# Substitutions in a minibinder against HisH

The target was imidazole glycerol phosphate synthase subunit HisH.

Target sequence: MIALVDYGGGNLKSVANAIHALGYEFKLTSSPEEILSAEAVILPGVGAAADTMAGLQSKGLDKAIKELVARDIPLLAICVGMQVLFDYTAEGDNTKCLGILKGDVKRLPEGLKIPQMGWNQLKQRVSHPIFEGIPDGIDFYFVHSYYASPADPGIIGATTDYGVDFCSLVISKRLIATQFHPEKSGSYGLKLYQNFFKMALGDKK

Starting minibinder: NRKEEYRELKRRAEAGEIEEADYEKYVILELIEDAEEVFDSEEELEAFLDNTAKRFPEIVEEFREIEAQ

All structures and binding effects described here are model predictions, not experimental measurements.

Round 1. D34E/K54R was applied to the starting design, the first parent. Binder Asp34, on helix 2, only grazed target Lys184, and Lys54, on helix 3, had no steady contact. The predicted verdict was improved binding, and this design became the parent. Glu34 formed a salt bridge with target Lys184, and Arg54 formed one with target Asp139. Both substitutions kept the charge while extending the reach, which probably let the pairs meet, though their separate shares were unknown.

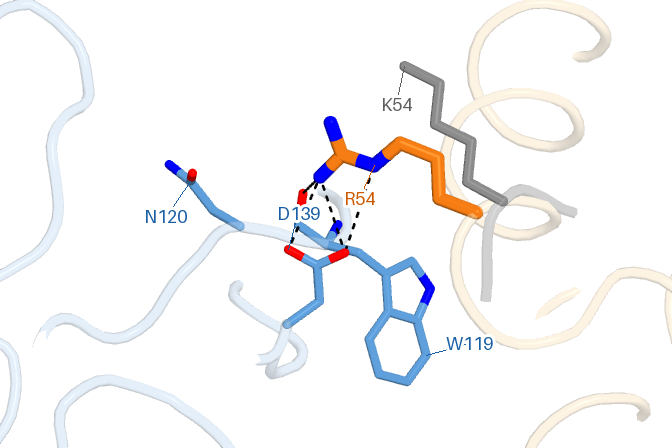
K54R beside target Trp119, Asn120 and Asp139, with the old side chain gray, the new one orange and target residues blue. Dashes in these pictures mark polar contacts in a single prediction; only those that persist from model to model count as bonds in the text.

Round 2. In E20R/E24I/N51D/R54M, helix 2 gave up Glu20, which lay against target Leu190, and Glu24, which touched target Gly186 and hydrogen-bonded to Ser187. On helix 3, Asn51 had hydrogen-bonded to the backbone of target Trp119, and Arg54 had paired with target Asp139. The modeled complex suggested much looser binding, so the parent stayed. No reliable placement of the binder emerged. Isoleucine cannot make glutamate's side-chain hydrogen bonds, but that was only one possible cause.

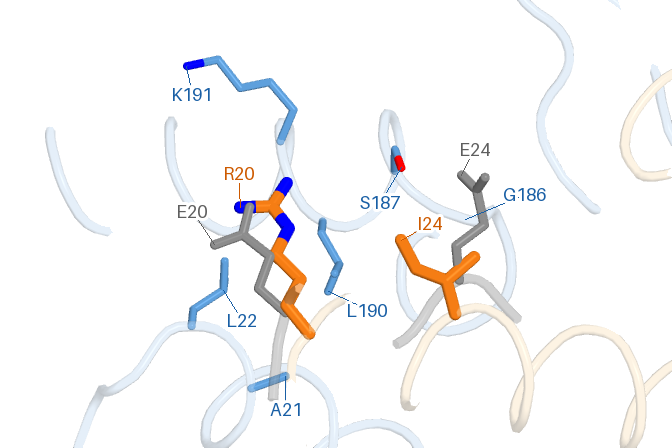
E24I and E20R near target Ala21, Gly186, Ser187 and Leu190.

Round 3. I18T/E24M/E34D replaced loop residue Ile18, which rested on target Asn17, along with Glu24, the partner of target Ser187, and Glu34, the partner of target Lys184. The outcome was a large predicted loss of binding, and the design was dropped. Thr18 made no lasting contact, and the shorter Asp34 lost the salt bridge. Met24 touched target Gly186 and Ser187 without hydrogen bonding, suggesting that filling this space was no substitute for a polar group.

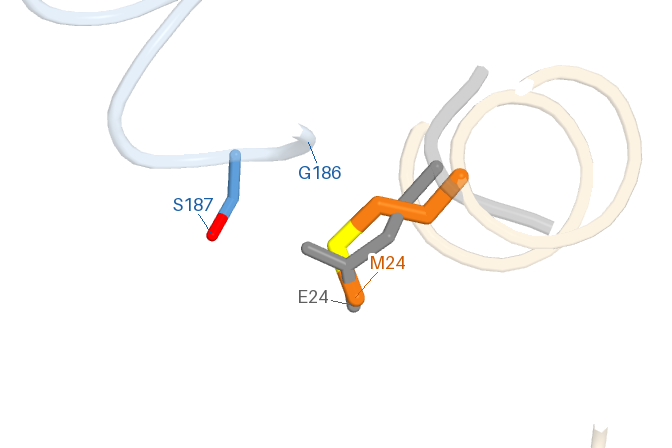
E24M beside target Gly186 and Ser187.

Round 4. E14R/E19Q/R54L changed Glu14 on helix 1 and Glu19 in the following loop, which brushed target Lys13 and Ala21 respectively, and Arg54, which paired with target Asp139. The computed verdict was essentially unchanged binding, and the parent was kept. Gln19 still brushed target Ala21, while Arg14 and Leu54 had no stable partners. The salt bridge at position 54 therefore seemed dispensable, at least in this combination.

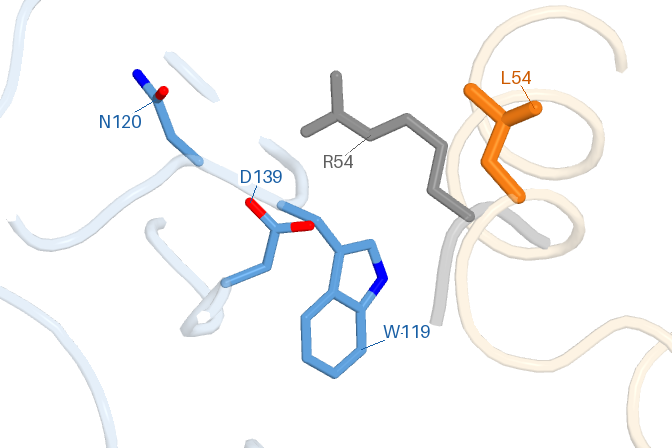
R54L near target Trp119, Asn120 and Asp139.

Round 5. G16N/R55Y altered loop residue Gly16, marginally in contact with target His20, and helix 3 residue Arg55, which lay against target Ile138, Asp139 and Tyr188 and hydrogen-bonded to the Asp139 backbone. The model suggested looser binding, so neither substitution was retained. Asn16 gained a backbone hydrogen bond with target His20, but binder Ile18 left target Asn17. Tyr55 contacted only target Asp139, through packing and a hydrogen bond. A rigid, neutral ring may suit this acidic spot less well than a flexible, positive chain.

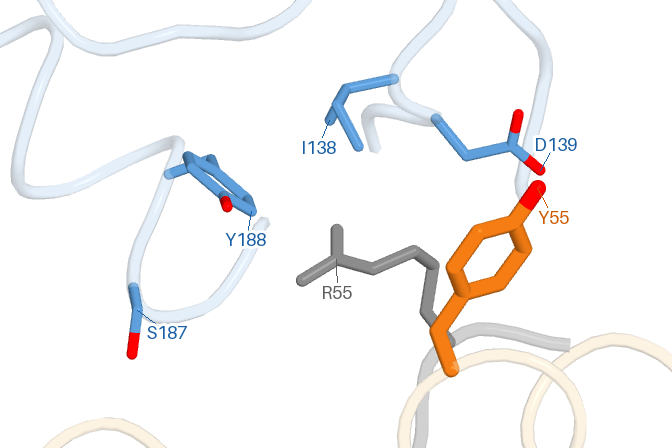
R55Y among target Ile138, Asp139 and Tyr188.

Round 6. E24L/T52I/R55H replaced three hydrogen-bonding residues: Glu24 at target Ser187, Thr52 on helix 3 at target Trp119, and Arg55 at target Asp139. The expected outcome was a severe loss of binding, leaving the parent in place. The binder could not be positioned with confidence, so no new contacts could be read. This was the third hydrophobic replacement of Glu24 to fare badly, although each came with other substitutions.

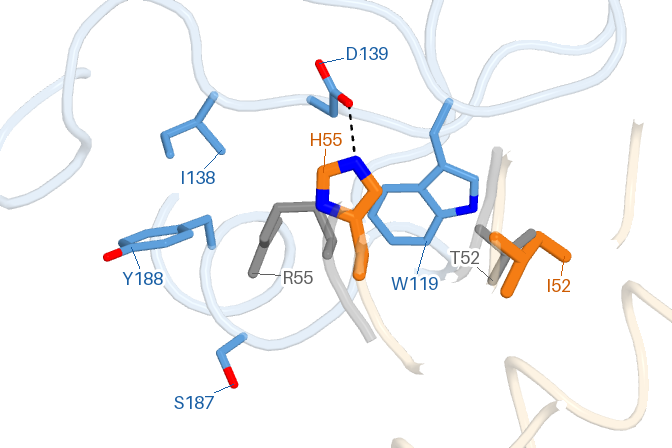
R55H and T52I near target Trp119, Ile138, Asp139 and Tyr188.

Round 7. F39R/E44L/N51P changed loop residue Phe39, which sat on target Met117, and two helix 3 residues: Glu44, which skimmed target Lys113, and Asn51, which bonded to the backbone of target Trp119. The predicted verdict was greatly reduced binding, and the design was discarded. Leu44 still skimmed target Lys113, but Arg39 and Pro51 made no steady contacts, and binder Phe48 and Thr52 lost some packing. Arginine is a poor partner for methionine, and proline may have distorted helix 3.

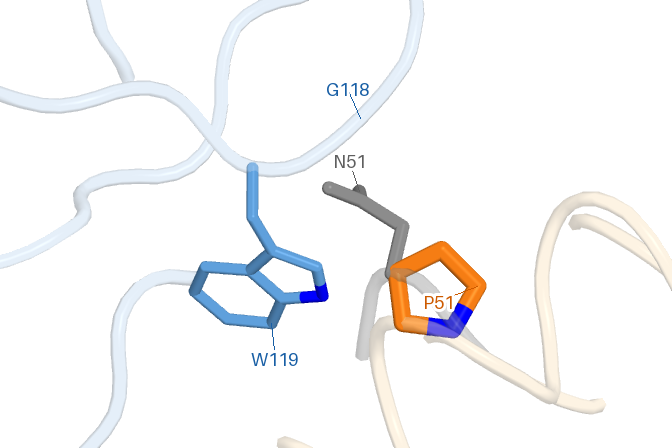
N51P beside target Gly118 and Trp119.

Round 8. A13Q/R55W replaced helix 1 residue Ala13, in faint contact with target Lys13 and Asn17, and Arg55, which spanned target Ile138, Asp139 and Tyr188. The modeled complex suggested far weaker binding, and the parent stood. Gln13 settled against target Asn17, while binder Ile18 lost that contact. Trp55 touched target Ile138 and hydrogen-bonded to Asp139, but missed Tyr188. As in round 5, trading the positive charge for a ring was a plausible cost.

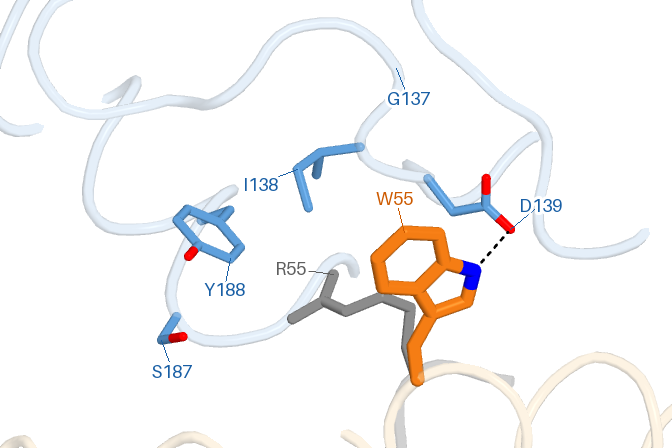
R55W among target Ile138, Asp139 and Tyr188.

Round 9. L31Q/A35Y/R54H changed helix 2 residues Leu31, which nestled against target Trp119, Tyr141 and Lys184, and Ala35, which grazed target Met117, together with Arg54, the partner of target Asp139. The outcome was a predicted loss of binding, so the parent remained. Gln31 hydrogen-bonded to target Trp119 and the Lys184 backbone, Tyr35 reached target Met117, and His54 lost the salt bridge. Binder Ile18, Glu20 and Tyr23 each lost a contact. The new bonds may not have repaid the cost of placing a polar amide against aromatic rings.

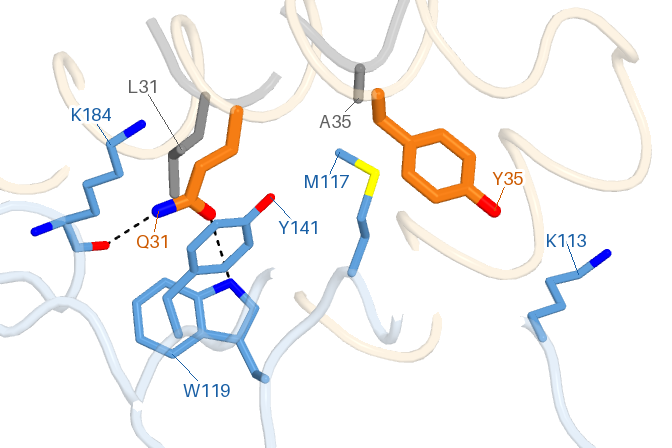
L31Q and A35Y near target Met117, Trp119, Tyr141 and Lys184.

Round 10. Y23H/V27D altered neighboring turns of helix 2. Tyr23 had covered target Ala18, Ala21, Gly186 and Leu190 and hydrogen-bonded to the Glu183 backbone, while Val27 leaned on target Lys184. The computed verdict was sharply reduced binding, and the pair was rejected. His23 kept much of the packing but lost target Gly186 and the hydrogen bond. Asp27 formed no salt bridge with target Lys184 and only brushed Glu183 and Gly186. Both positions probably preferred less polar side chains.

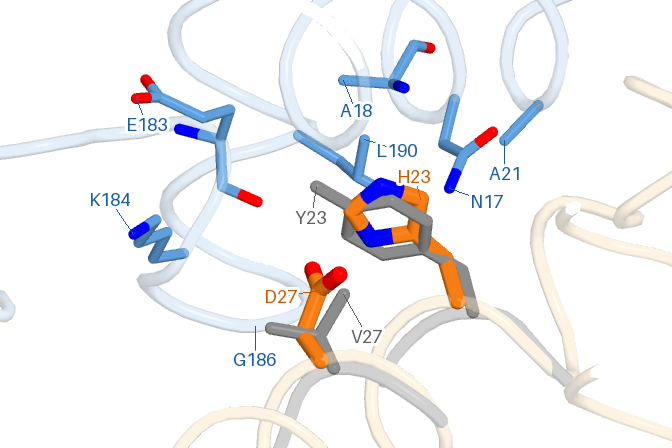
Y23H and V27D near target Ala18, Ala21, Glu183, Lys184 and Leu190.

Round 11. A13G/V27I/F48M/R54I replaced Ala13, lightly touching target Lys13 and Asn17; Val27, on target Lys184; helix 3 residue Phe48, on target Met117, Gly118 and Tyr141; and Arg54, paired with target Asp139. The model suggested much looser binding, and the parent was retained. Gly13 made a backbone hydrogen bond with target Asn17, and Ile27 still touched target Lys184. Ile54 had no partner, and binder Arg55 took over its salt bridge while leaving target Ile138 and Tyr188. Met48 merely grazed target Tyr141, making the lost ring one likely contributor.

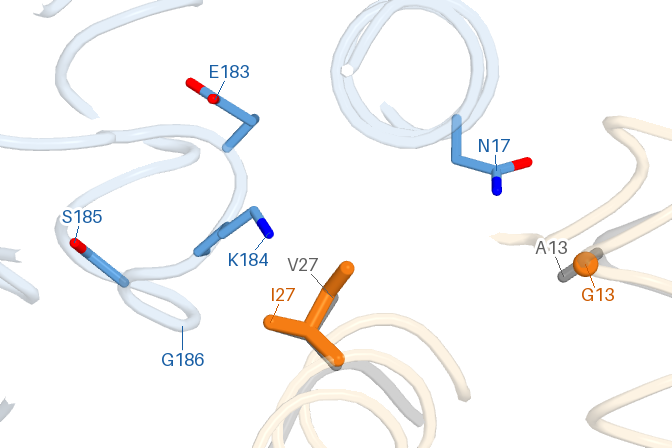
V27I and A13G near target Asn17, Glu183, Lys184 and Gly186.

Round 12. Y23F/R55K removed the hydroxyl of Tyr23, a residue hydrogen-bonded to the backbone of target Glu183, and shortened Arg55, which spanned target Ile138, Asp139 and Tyr188. The predicted outcome was no real change in binding, so the parent stayed. Phe23 lost the hydrogen bond but kept the packing and added target Asn17. Lys55 touched only target Asp139. The ring at 23 and the flexible positive chain at 55 thus appeared to matter more than their hydrogen bonds.

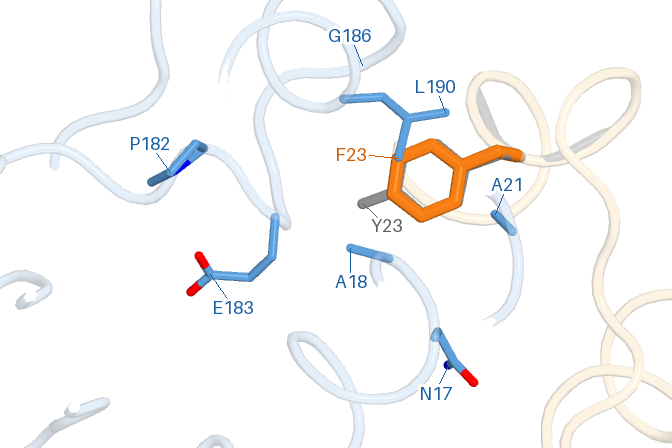
Y23F near target Asn17, Ala18, Ala21, Glu183 and Leu190.

Round 13. F39K/R54M/F56L changed Phe39, on target Met117, Arg54, paired with target Asp139, and loop residue Phe56, on target Trp119. The predicted verdict was reduced binding, and the design was set aside. Leu56 still reached target Trp119, but Lys39 and Met54 had no lasting contacts. Since losing Arg54 had been tolerated in round 4, the two missing phenylalanine rings were the likelier causes.

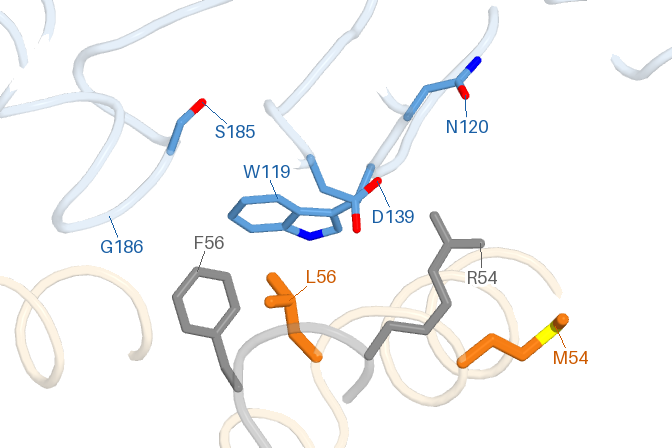
F56L and R54M near target Trp119 and Asp139.

Round 14. Y23L/F56M exchanged two aromatic residues: Tyr23, which covered target Ala18, Ala21, Gly186 and Leu190, and Phe56, which touched target Trp119. The modeled complex suggested looser binding, so the parent held. Met56 stayed on target Trp119, but Leu23 reached only target Asn17 and Leu190. Binder Glu24 also lost a hydrogen bond to target Ser187, and binder Leu31 left target Trp119. Hydrophobicity alone seemed insufficient, perhaps because broad rings covered these surfaces better.

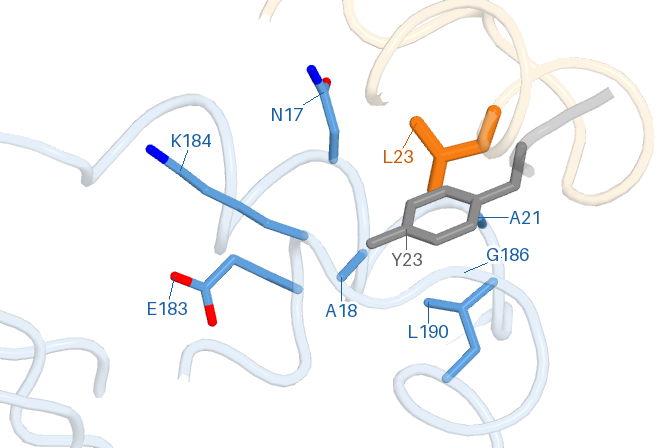
Y23L near target Asn17, Ala18, Ala21 and Leu190.

Round 15. I18F/F39Y/F48L/F56Q replaced Ile18, on target Asn17, and the three phenylalanines that contacted target Met117, Gly118, Trp119 and Tyr141 between them. The expected outcome was a large loss of binding, and nothing was carried forward. The model found no dependable binding arrangement. Removing the rings at 48 and 56 together may have undermined this hydrophobic patch, though no single substitution could be blamed.

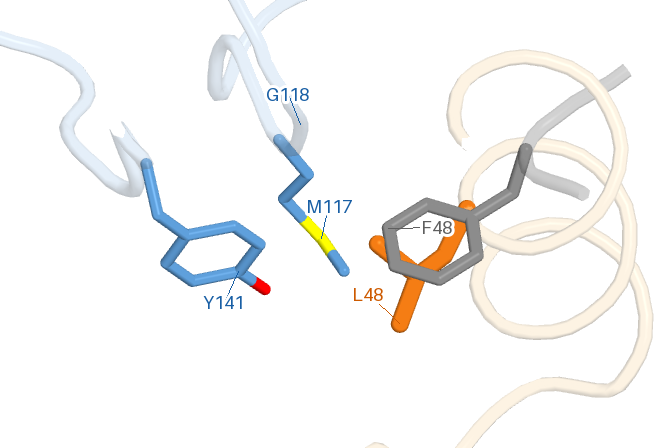
F48L near target Met117, Gly118 and Tyr141.

Round 16. I18H/E20P/F39M/R55Y changed Ile18, on target Asn17; Glu20, on target Leu190; Phe39, on target Met117; and Arg55, across target Ile138, Asp139 and Tyr188. The computed verdict was much reduced binding, leaving the parent unchanged. Met39 preserved its contact, but His18 made only glancing ones and Pro20 had no steady partner. Tyr55 lay against target Trp119 and Asp139, while binder Asn51 and Thr52 lost their packing on that tryptophan. The ring at 55 may have disturbed its neighbors.

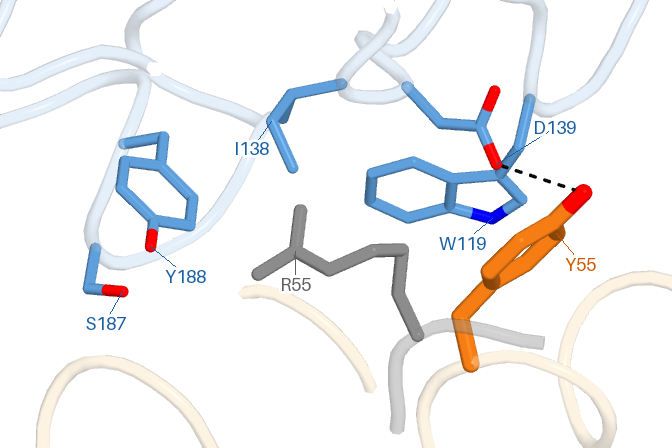
R55Y near target Trp119, Ile138, Asp139 and Tyr188.

Round 17. R2L/E14D/N51D replaced helix 1 residues Arg2, which had no steady contact, and Glu14, which brushed target Lys13, plus Asn51, which packed against target Trp119 and bonded to its backbone. The model suggested tighter binding, and this design became the parent. Leu2 had no target partner, and Asp51 kept the packing without the hydrogen bond. Asp14 formed a salt bridge with target Lys13, and the backbones of binder Glu20 and target Ala21 gained a hydrogen bond. These additions may have outweighed the losses. The result also suggested that N51D alone had not caused the decline in round 2.

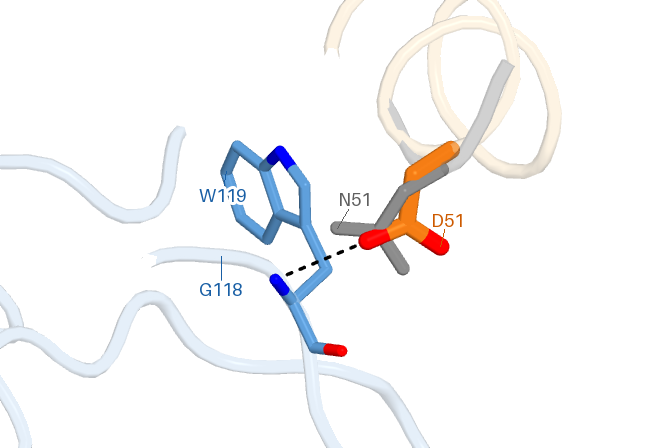
N51D beside target Gly118 and Trp119.

Round 18. I18L/K25R/E30D/L45F changed Ile18, on target Asn17, and three residues without steady target contacts: Lys25 and Glu30 on helix 2 and Leu45 on helix 3. The outcome was a predicted gain in binding, and all four were kept. Leu18 only skimmed target His20 and Ala21, the other three still had no partners, and binder Asp51 lost its packing on target Trp119. The contacts did not explain the gain.

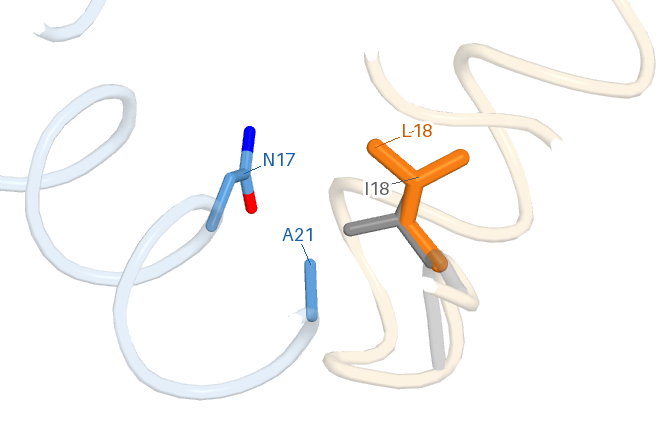
I18L near target Asn17 and Ala21.

The round 18 design was the best overall, with a confidently modeled interface and far better predicted binding than the start. It carried R2L/E14D/I18L/K25R/E30D/D34E/L45F/N51D/K54R, from rounds 1, 17 and 18.

Final minibinder: NLKEEYRELKRRADAGELEEADYERYVILDLIEEAEEVFDSEEEFEAFLDDTARRFPEIVEEFREIEAQ

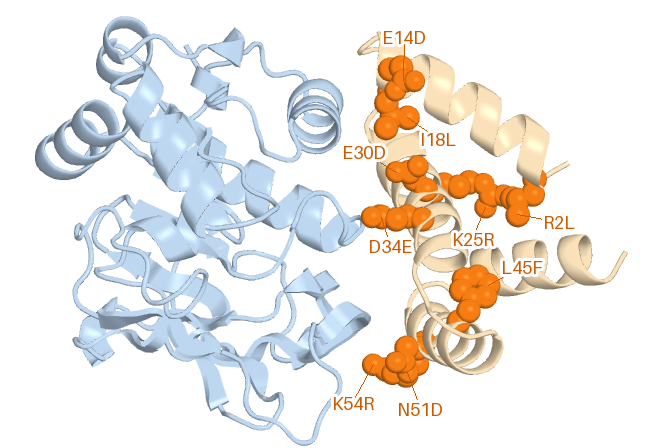
The final complex, with the target pale blue, the binder pale orange and side chains that differ from the start as orange spheres.

Against this target, the predictions favored an interface carried by helix 2, helix 3 and their adjoining loops. Binder position 23 did best with tyrosine or phenylalanine over target Ala18, Ala21 and Leu190, and position 27 with valine against target Lys184. Hydrophobic Ile28, Leu31 and Phe56 met target Trp119, while Val38 and Phe39 covered target Met117. Keeping Phe48 was also favored, although it was not among the final design's main contacts.

The favored polar residues were Glu24, bonded to target Ser187, Thr52, bonded to target Trp119, and arginine or lysine at 55 beside target Asp139. Glu34 and Arg54 supplied salt bridges to target Lys184 and Asp139, though the latter appeared optional. Asp14's bridge to target Lys13 was not among the final contacts.

The predictions disfavored designs with hydrophobic residues at 24, rings at 55, positive charges at 39, polar residues at 27 or 31, proline at 20 or 51, or nonaromatic residues at 23, 48 or 56. Because substitutions were always tested in groups, each of these preferences remained an inference.